# A nanobody against a Magnetobacterium primosome component

The surface covered by the starting nanobody ran from the end of a helix onto the neighbouring strands and the C-terminal tail of its target, a primosome component from Magnetobacterium. All structures and binding outcomes described here were computed, not measured.

Target sequence: MDDLERLAWEMPPVYHRVFYWLRQNMTREEKLVPVNRGVGVWLTSCMLLTSYDTIARGVSYYERGIEHVPSKKTIGSVLSWLQRNGVINYVSNSSGTTITVHVSDTVET

Starting nanobody: EVQLVESGGGLVQAGGSLRLSCAASGFTVSSYTMYWYRQAPGKEREWVAAITIYGRTRYADSVKGRFTISRDNSKNTVYLQMNSLKPEDTAVYYCNVNIEDEDGYSEAYWGQGTQVTVSS

Structure prediction before any mutation:
Amino acid sequence: MDDLERLAWEMPPVYHRVFYWLRQNMTREEKLVPVNRGVGVWLTSCMLLTSYDTIARGVSYYERGIEHVPSKKTIGSVLSWLQRNGVINYVSNSSGTTITVHVSDTVET
Amino acid sequence: EVQLVESGGGLVQAGGSLRLSCAASGFTVSSYTMYWYRQAPGKEREWVAAITIYGRTRYADSVKGRFTISRDNSKNTVYLQMNSLKPEDTAVYYCNVNIEDEDGYSEAYWGQGTQVTVSS
Repeated sequence: MDDLERLAWEMPPVYHRVFYWLRQNMTREEKLVPVNRGVGVWLTSCMLLTSYDTIARGVSYYERGIEHVPSKKTIGSVLSWLQRNGVINYVSNSSGTTITVHVSDTVET
Repeated sequence: EVQLVESGGGLVQAGGSLRLSCAASGFTVSSYTMYWYRQAPGKEREWVAAITIYGRTRYADSVKGRFTISRDNSKNTVYLQMNSLKPEDTAVYYCNVNIEDEDGYSEAYWGQGTQVTVSS
């Protein structure tokens, strides 16, 4: 049984939406991503470079015609929870947020 | 002040074993997921193993069955037991922790690394 399947039932809805979004947006192969003048971030498989705002907009939804966008604080809480449970590893700085997604016990590709 | 100090690296024959240690200070190892990474010459740093706050362990496929990550909370230390070593395991091994601030923003901390060299 995949540990991620077990955690899916323990997650609040917004946490699960964020995790799904991360899996949809992570890399499938190594690549270099520029972040500032002369600065790049090397991404391996199962990684992404994003921002709290981008995640929040990516997981927004409509209910009764009203768009609901999670706050940056909510996104931070979600990422912290995922990291402490070993689901992701991430670094936040002025250049953005680099996230590695741990999809199983297998080598990330 | 967060510090990670790796030790236990060295030169070993293929098929041999080594145990790496990562002594941590400035935080409690049981409060965060702890990682081992390695970097071979000319390659990018790659993940090797992780141990979560609940003690669950995860491994890269290339080391699964040969390496074991563990921790001793009383010594605030994380270990990597490496068995059945192969020349392709030759790398500098790094201990890592990512620590969140109150807003959820995370910073990576790395040790200086310890060299492991596996001769054929």

Residues are numbered sequentially along each chain, without an antibody numbering scheme. The helix presented target S80, Q83, R84 and N85, the adjoining strand N89 to S92, and the tail H102 onward. Each variant was made from and compared with the reference, the best design up to that point.

## CDR1 and its neighbouring loops

The swap Y35P increased predicted affinity. In CDR1, the tyrosine had rested against target N89 and H102, whereas proline touched only H102. Framework Y37 gained a hydrogen bond to target H102 and framework E44 bonded to target S45, while CDR3 gave up some contacts. Removing the bulky ring may have let the framework settle closer. This variant became the reference.

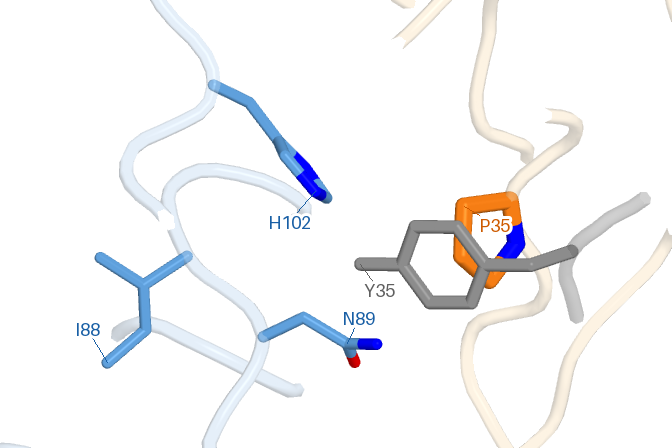
Y35P beside target I88, N89 and H102, with the old side chain gray, the new one orange and target residues blue. Only one of the repeated predictions is pictured each time, with dashes for its possible hydrogen bonds; the discussion ignores those that don't recur across predictions.

With T52E, R56Y and Y105L together, the binder was far less likely to bind, by the model, and had no reliable placement. Binder T52 had lain against target N85, R56 near the like-charged target R6, and Y105 against target S92 and N93. A longer, charged side chain may fit poorly at position 52, though no swap was tested separately.

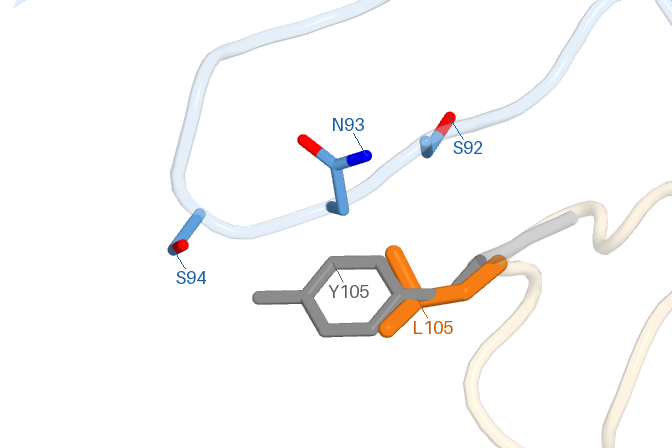
Y105L with target S92, N93 and S94.

Combining Y32N, Y59R and Y105R raised predicted affinity. Binder position 32 made no lasting contact before or after, and position 59 still only grazed target S104. R105 merely brushed target S92, losing the tyrosine's packing, and binder S106 lost a backbone hydrogen bond to that serine. The contacts did not explain the gain. All three swaps were carried forward.

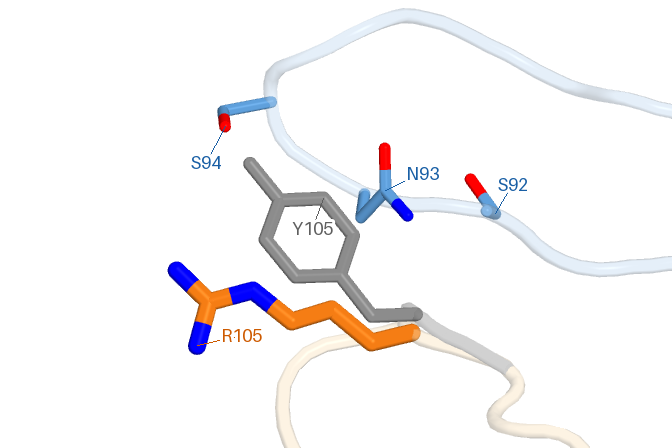
Y105R with target S92, N93 and S94.

## CDR3 and CDR2 along the strand and helix

Predicted affinity fell sharply with N96Q, N98D and S106R, and the model could not settle on a complex. Binder N96 and N98 had both hydrogen-bonded to target N89, and N98 also to the backbone of target Y90. Binder S106 had bonded to the same Y90 backbone and paired its own backbone with target S92. Aspartate lacks asparagine's side-chain donor, and the other replacements are longer, so any of them could have upset this network.

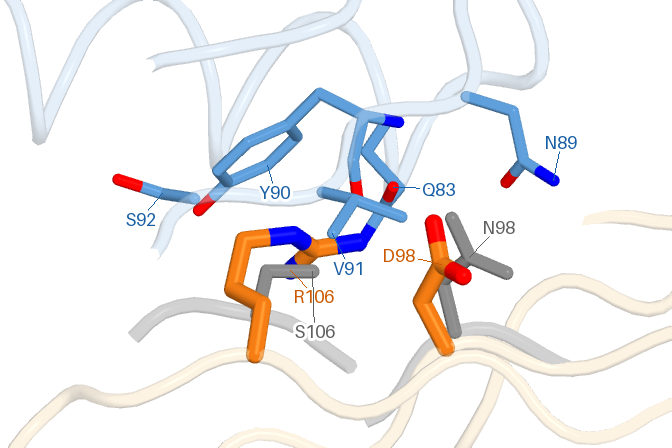
S106R and N98D, laid onto the earlier pose, near target Q83, N89, Y90 and S92.

A variant carrying R58S, N96L and S106Y was also much less likely to bind, by the model, and lacked a dependable pose. In CDR2, R58 had hydrogen-bonded to target S104 and the backbones of target G86 and H102. Serine is probably too short to span these, leucine cannot keep the side-chain bond to target N89, and tyrosine may crowd the strand.

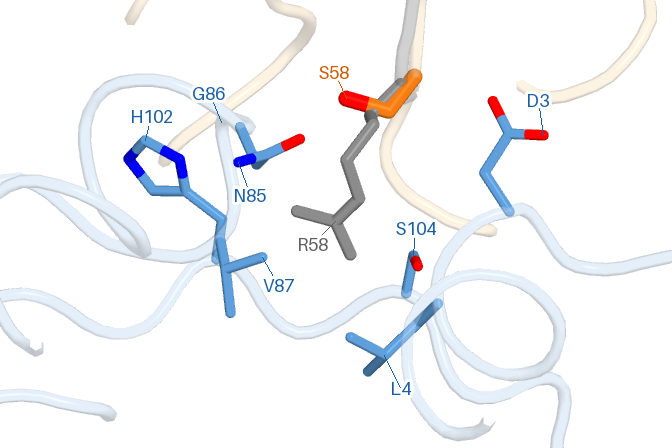
R58S, laid onto the earlier pose, near target G86, H102 and S104.

T33E, R59L and S106Y brought a large decrease in predicted affinity, leaving the placement uncertain. The hydroxyl-bearing binder T33 had bonded to the backbone of target Q83 and R84, while R59 had hardly any contact. Glutamate cannot donate a hydrogen bond to the carbonyls at a helix end, but the enlarged residue 106 was an equally plausible cause.

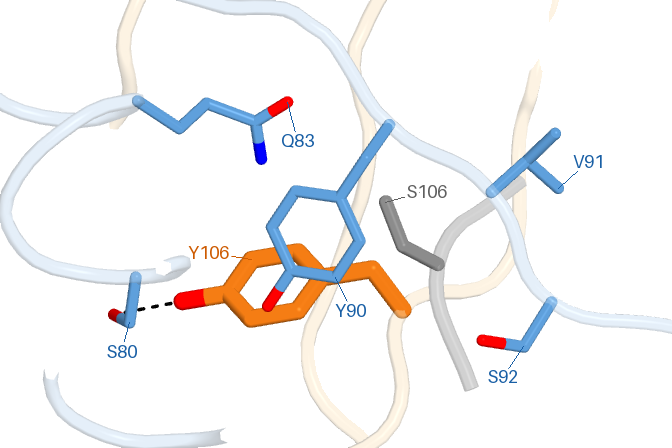
S106Y with target Q83, Y90, V91 and S92.

E102P alone left predicted affinity essentially unchanged. Neither residue at this CDR3 position made steady contact with the target, which may be why losing a charge and stiffening the backbone mattered little. The reference was retained.

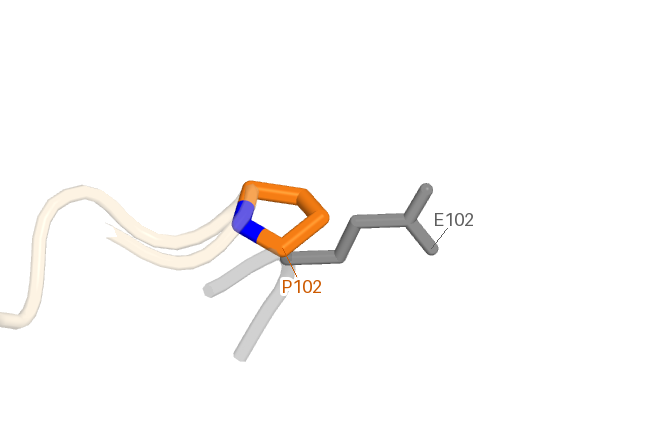
E102P, with no target residue close enough to be drawn.

The model rated a variant with N98E, S106I and A108R far less likely to bind and found no convincing pose. Binder A108 had only skimmed target V91, but N98 and S106 had both held the backbone of target Y90. Neither glutamate nor isoleucine has a side-chain donor to offer a backbone carbonyl, which may account for the loss.

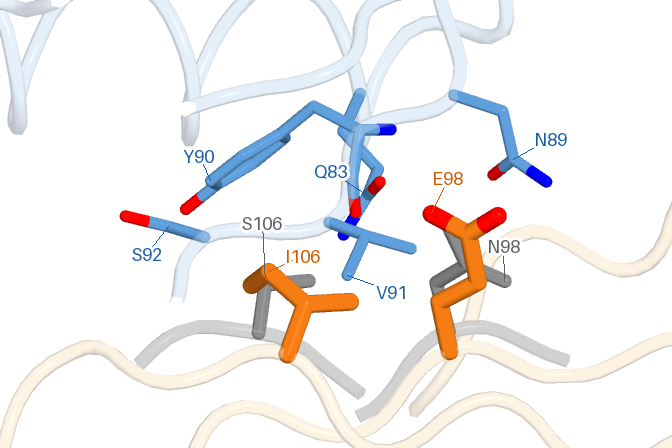
N98E and S106I, laid onto the earlier pose, near target Q83, N89, Y90 and S92.

Three CDR2 swaps, T52W, R56H and R59T, greatly lowered predicted affinity, with no trustworthy complex. In this reference, binder R56 formed a salt bridge with target E10 despite lying near target R6. The shorter, mostly neutral histidine would probably lose that bridge, and tryptophan may be too large where binder T52 met target N85.

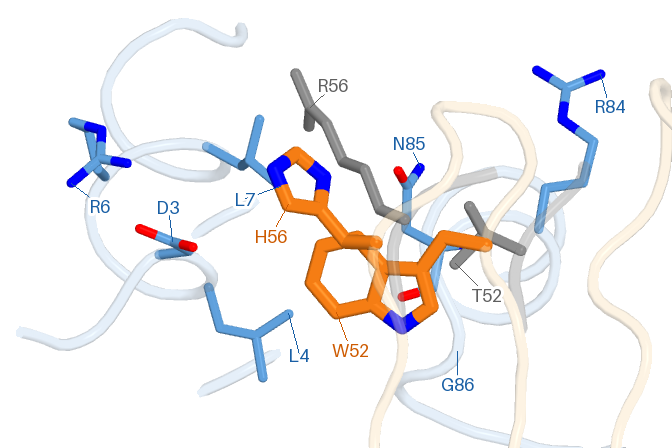
T52W and R56H near target R6, L7, R84 and N85.

Predicted affinity likewise dropped steeply with T52E, R58F and N98G, and the binder's position was unresolved. Phenylalanine could not reproduce the hydrogen bonds of binder R58, and glycine removed the side chain that had engaged target N89. With the contact at target N85 also altered, the loss could not be assigned to one swap.

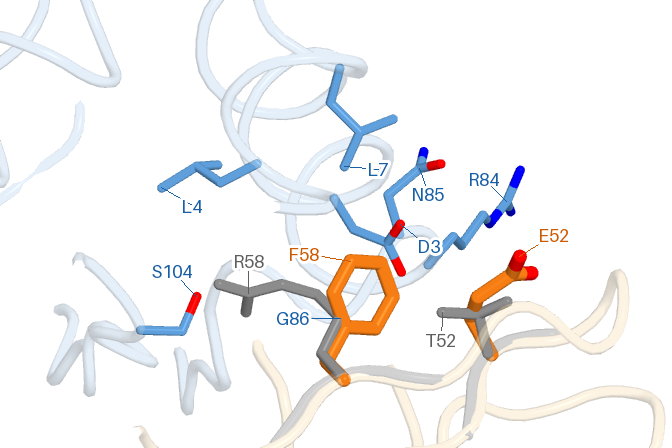
R58F and T52E, laid onto the earlier pose, near target N85, G86 and S104.

## CDR1 and CDR2 between the helix and tail

P35K, Y54W and E102P made the binder more likely to bind, by the model. Binder K35 kept the contact with target H102 and added a hydrogen bond to target N89. W54 lay against both target R84 and N85, where tyrosine had reached only N85, and binder P102 made no steady contact. Binder R58 gained a salt bridge to target D2, and R59 gained one to target E108 plus a backbone bond to target S104. Binder T33, I53 and E100 each lost a helix contact.

The slender lysine donor and broader aromatic ring were plausible contributors, since E102P had been neutral on its own, but neither was isolated. All three swaps entered the new reference.

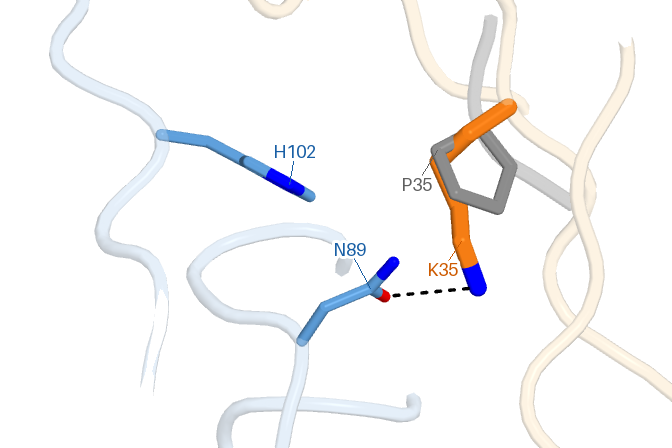
P35K beside target N89 and H102.

T33R, R58Q and E107S caused a large fall in predicted affinity, and the pose shifted. Binder R33 exchanged the threonine's hold on target R84 for contact with target G86 and a salt bridge to target E108. Q58 kept only the bond to the target G86 backbone, and S107 lost a faint contact with target V91. Binder K35 and Y37 both left target H102, and Y37 also released target N89. The new salt bridge apparently could not offset these losses.

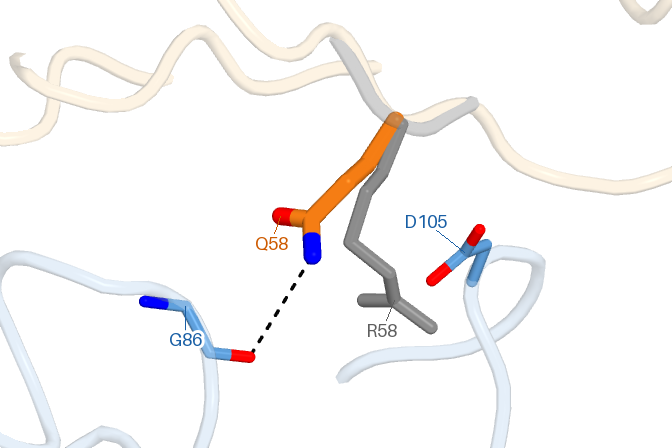
R58Q near target G86 and D105, with the old binder laid onto the new pose.

## The polar contacts of CDR3 and CDR2

After R56A, S106R and A108S, binding was far less likely, by the model, and no firm pose emerged. Alanine shortened a side chain that had packed against target L7, while binder position 108 had been peripheral. Binder S106 now also bonded to target Q83, and arginine may not fit its place between helix and strand.

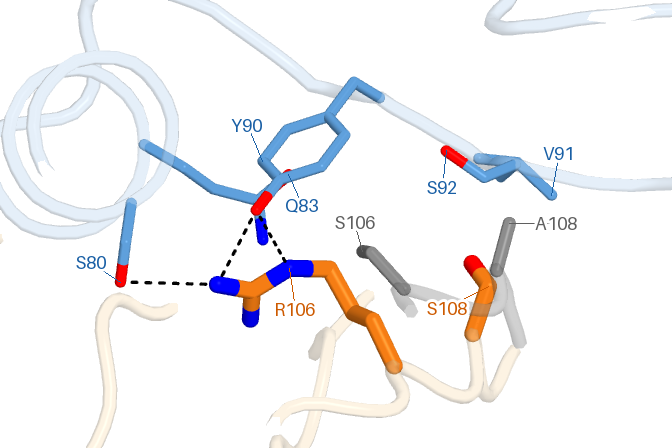
S106R and A108S near target Q83, Y90, V91 and S92.

The single swap N96Y sharply decreased predicted affinity and left no reliable pose. The binder's asparagine had hydrogen-bonded to target N89, which was also engaged by binder K35, Y37 and N98. A large ring probably could not fit into this cluster or keep its geometry.

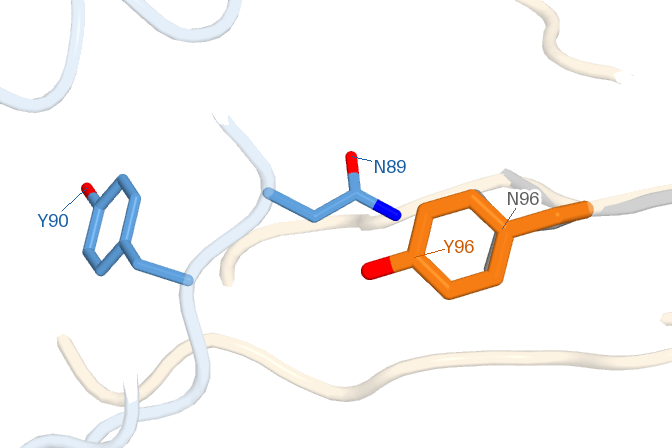
N96Y, laid onto the earlier pose, near target N89 and Y90.

R58K made the binder much less likely to bind, by the model, which could no longer place it with confidence. The arginine had formed a salt bridge with target D2, bonded to the backbones of target G86 and H102, and packed against target G86 and V87. Lysine kept the charge, so the position probably needed the reach and multiple donors of the flat guanidinium group.

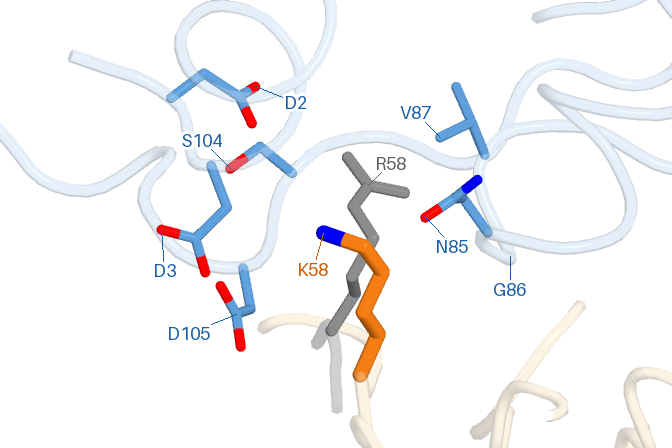
R58K near target D2, G86, V87 and S104.

Predicted affinity decreased greatly with E100R alone, and the pose became uncertain. This CDR3 glutamate had hydrogen-bonded to target S80 and Q83 and rested against target Y90. Arginine replaced an acceptor with a longer donor and may have been repelled by target R84, the glutamate's earlier salt-bridge partner.

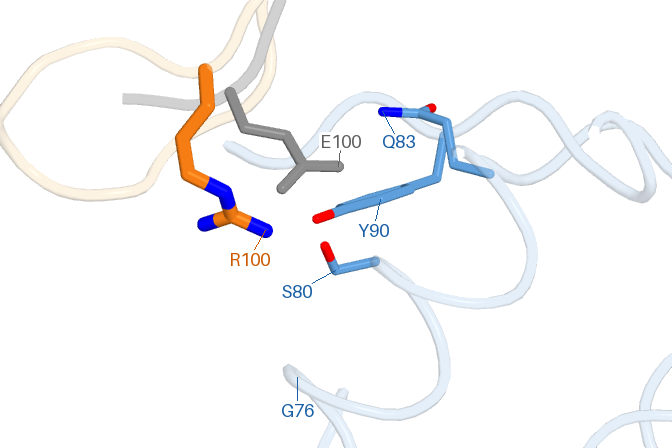
E100R, laid onto the earlier pose, near target S80, Q83 and Y90.

K35M, R58Y and S106R together lowered predicted affinity by a wide margin, without a credible complex. Methionine lacked the amine that had bonded to target N89, tyrosine could not form the salt bridge to target D2, and arginine again enlarged binder position 106. Given the R58K result, the change at position 58 may have been sufficient.

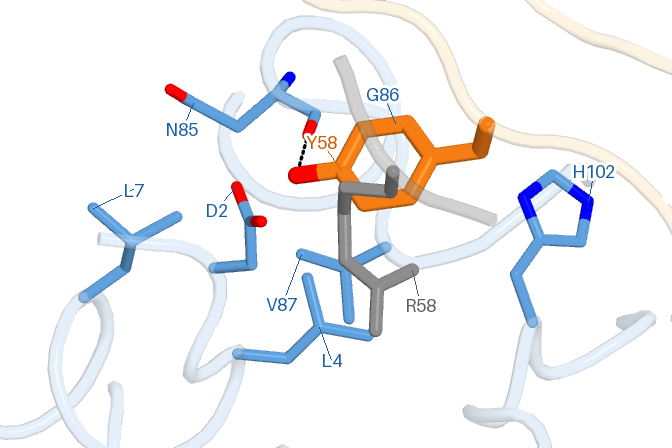
R58Y near target D2, G86, V87 and H102.

## The complex and what the target wants

The best design was the reference formed by P35K, Y54W and E102P. It differed from the start by Y32N, Y35K, Y54W, Y59R, E102P and Y105R, had a confidently modelled interface, and was far more likely to bind, by the model.

Final nanobody: EVQLVESGGGLVQAGGSLRLSCAASGFTVSSNTMKWYRQAPGKEREWVAAITIWGRTRRADSVKGRFTISRDNSKNTVYLQMNSLKPEDTAVYYCNVNIEDPDGRSEAYWGQGTQVTVSS

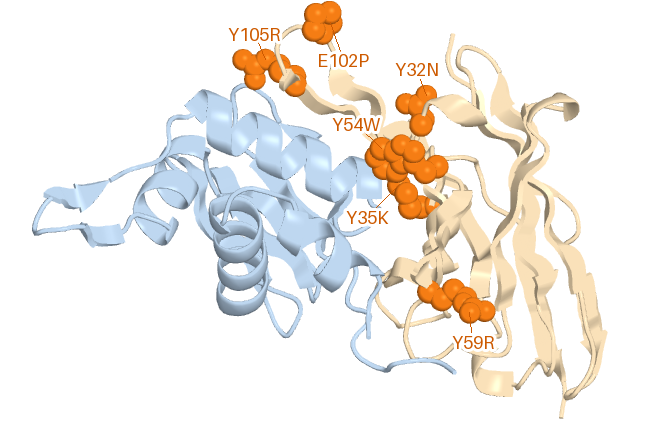
The whole final complex, with the target pale blue, the binder pale orange and side chains that differ from the start as orange spheres.

The predictions favored a closely fitted polar interface. Single swaps gave the clearest support to three binder residues: arginine at 58 for target D2 and the G86 and H102 backbones, a compact amide at 96 for target N89, and glutamate at 100 for target S80 and Q83. Combined swaps suggested keeping small polar residues at binder T33, T52, N98 and S106, against the helix end and strand. The model also favored binder K35 and Y37 at target N89 and H102 and W54 against target R84 and N85, though none was tested alone. Binder positions 32, 102 and 105 tolerated change.

The predictions argued against bulk around target N89 and Y90, a positive charge at binder position 100, and replacing binder R58, even with lysine.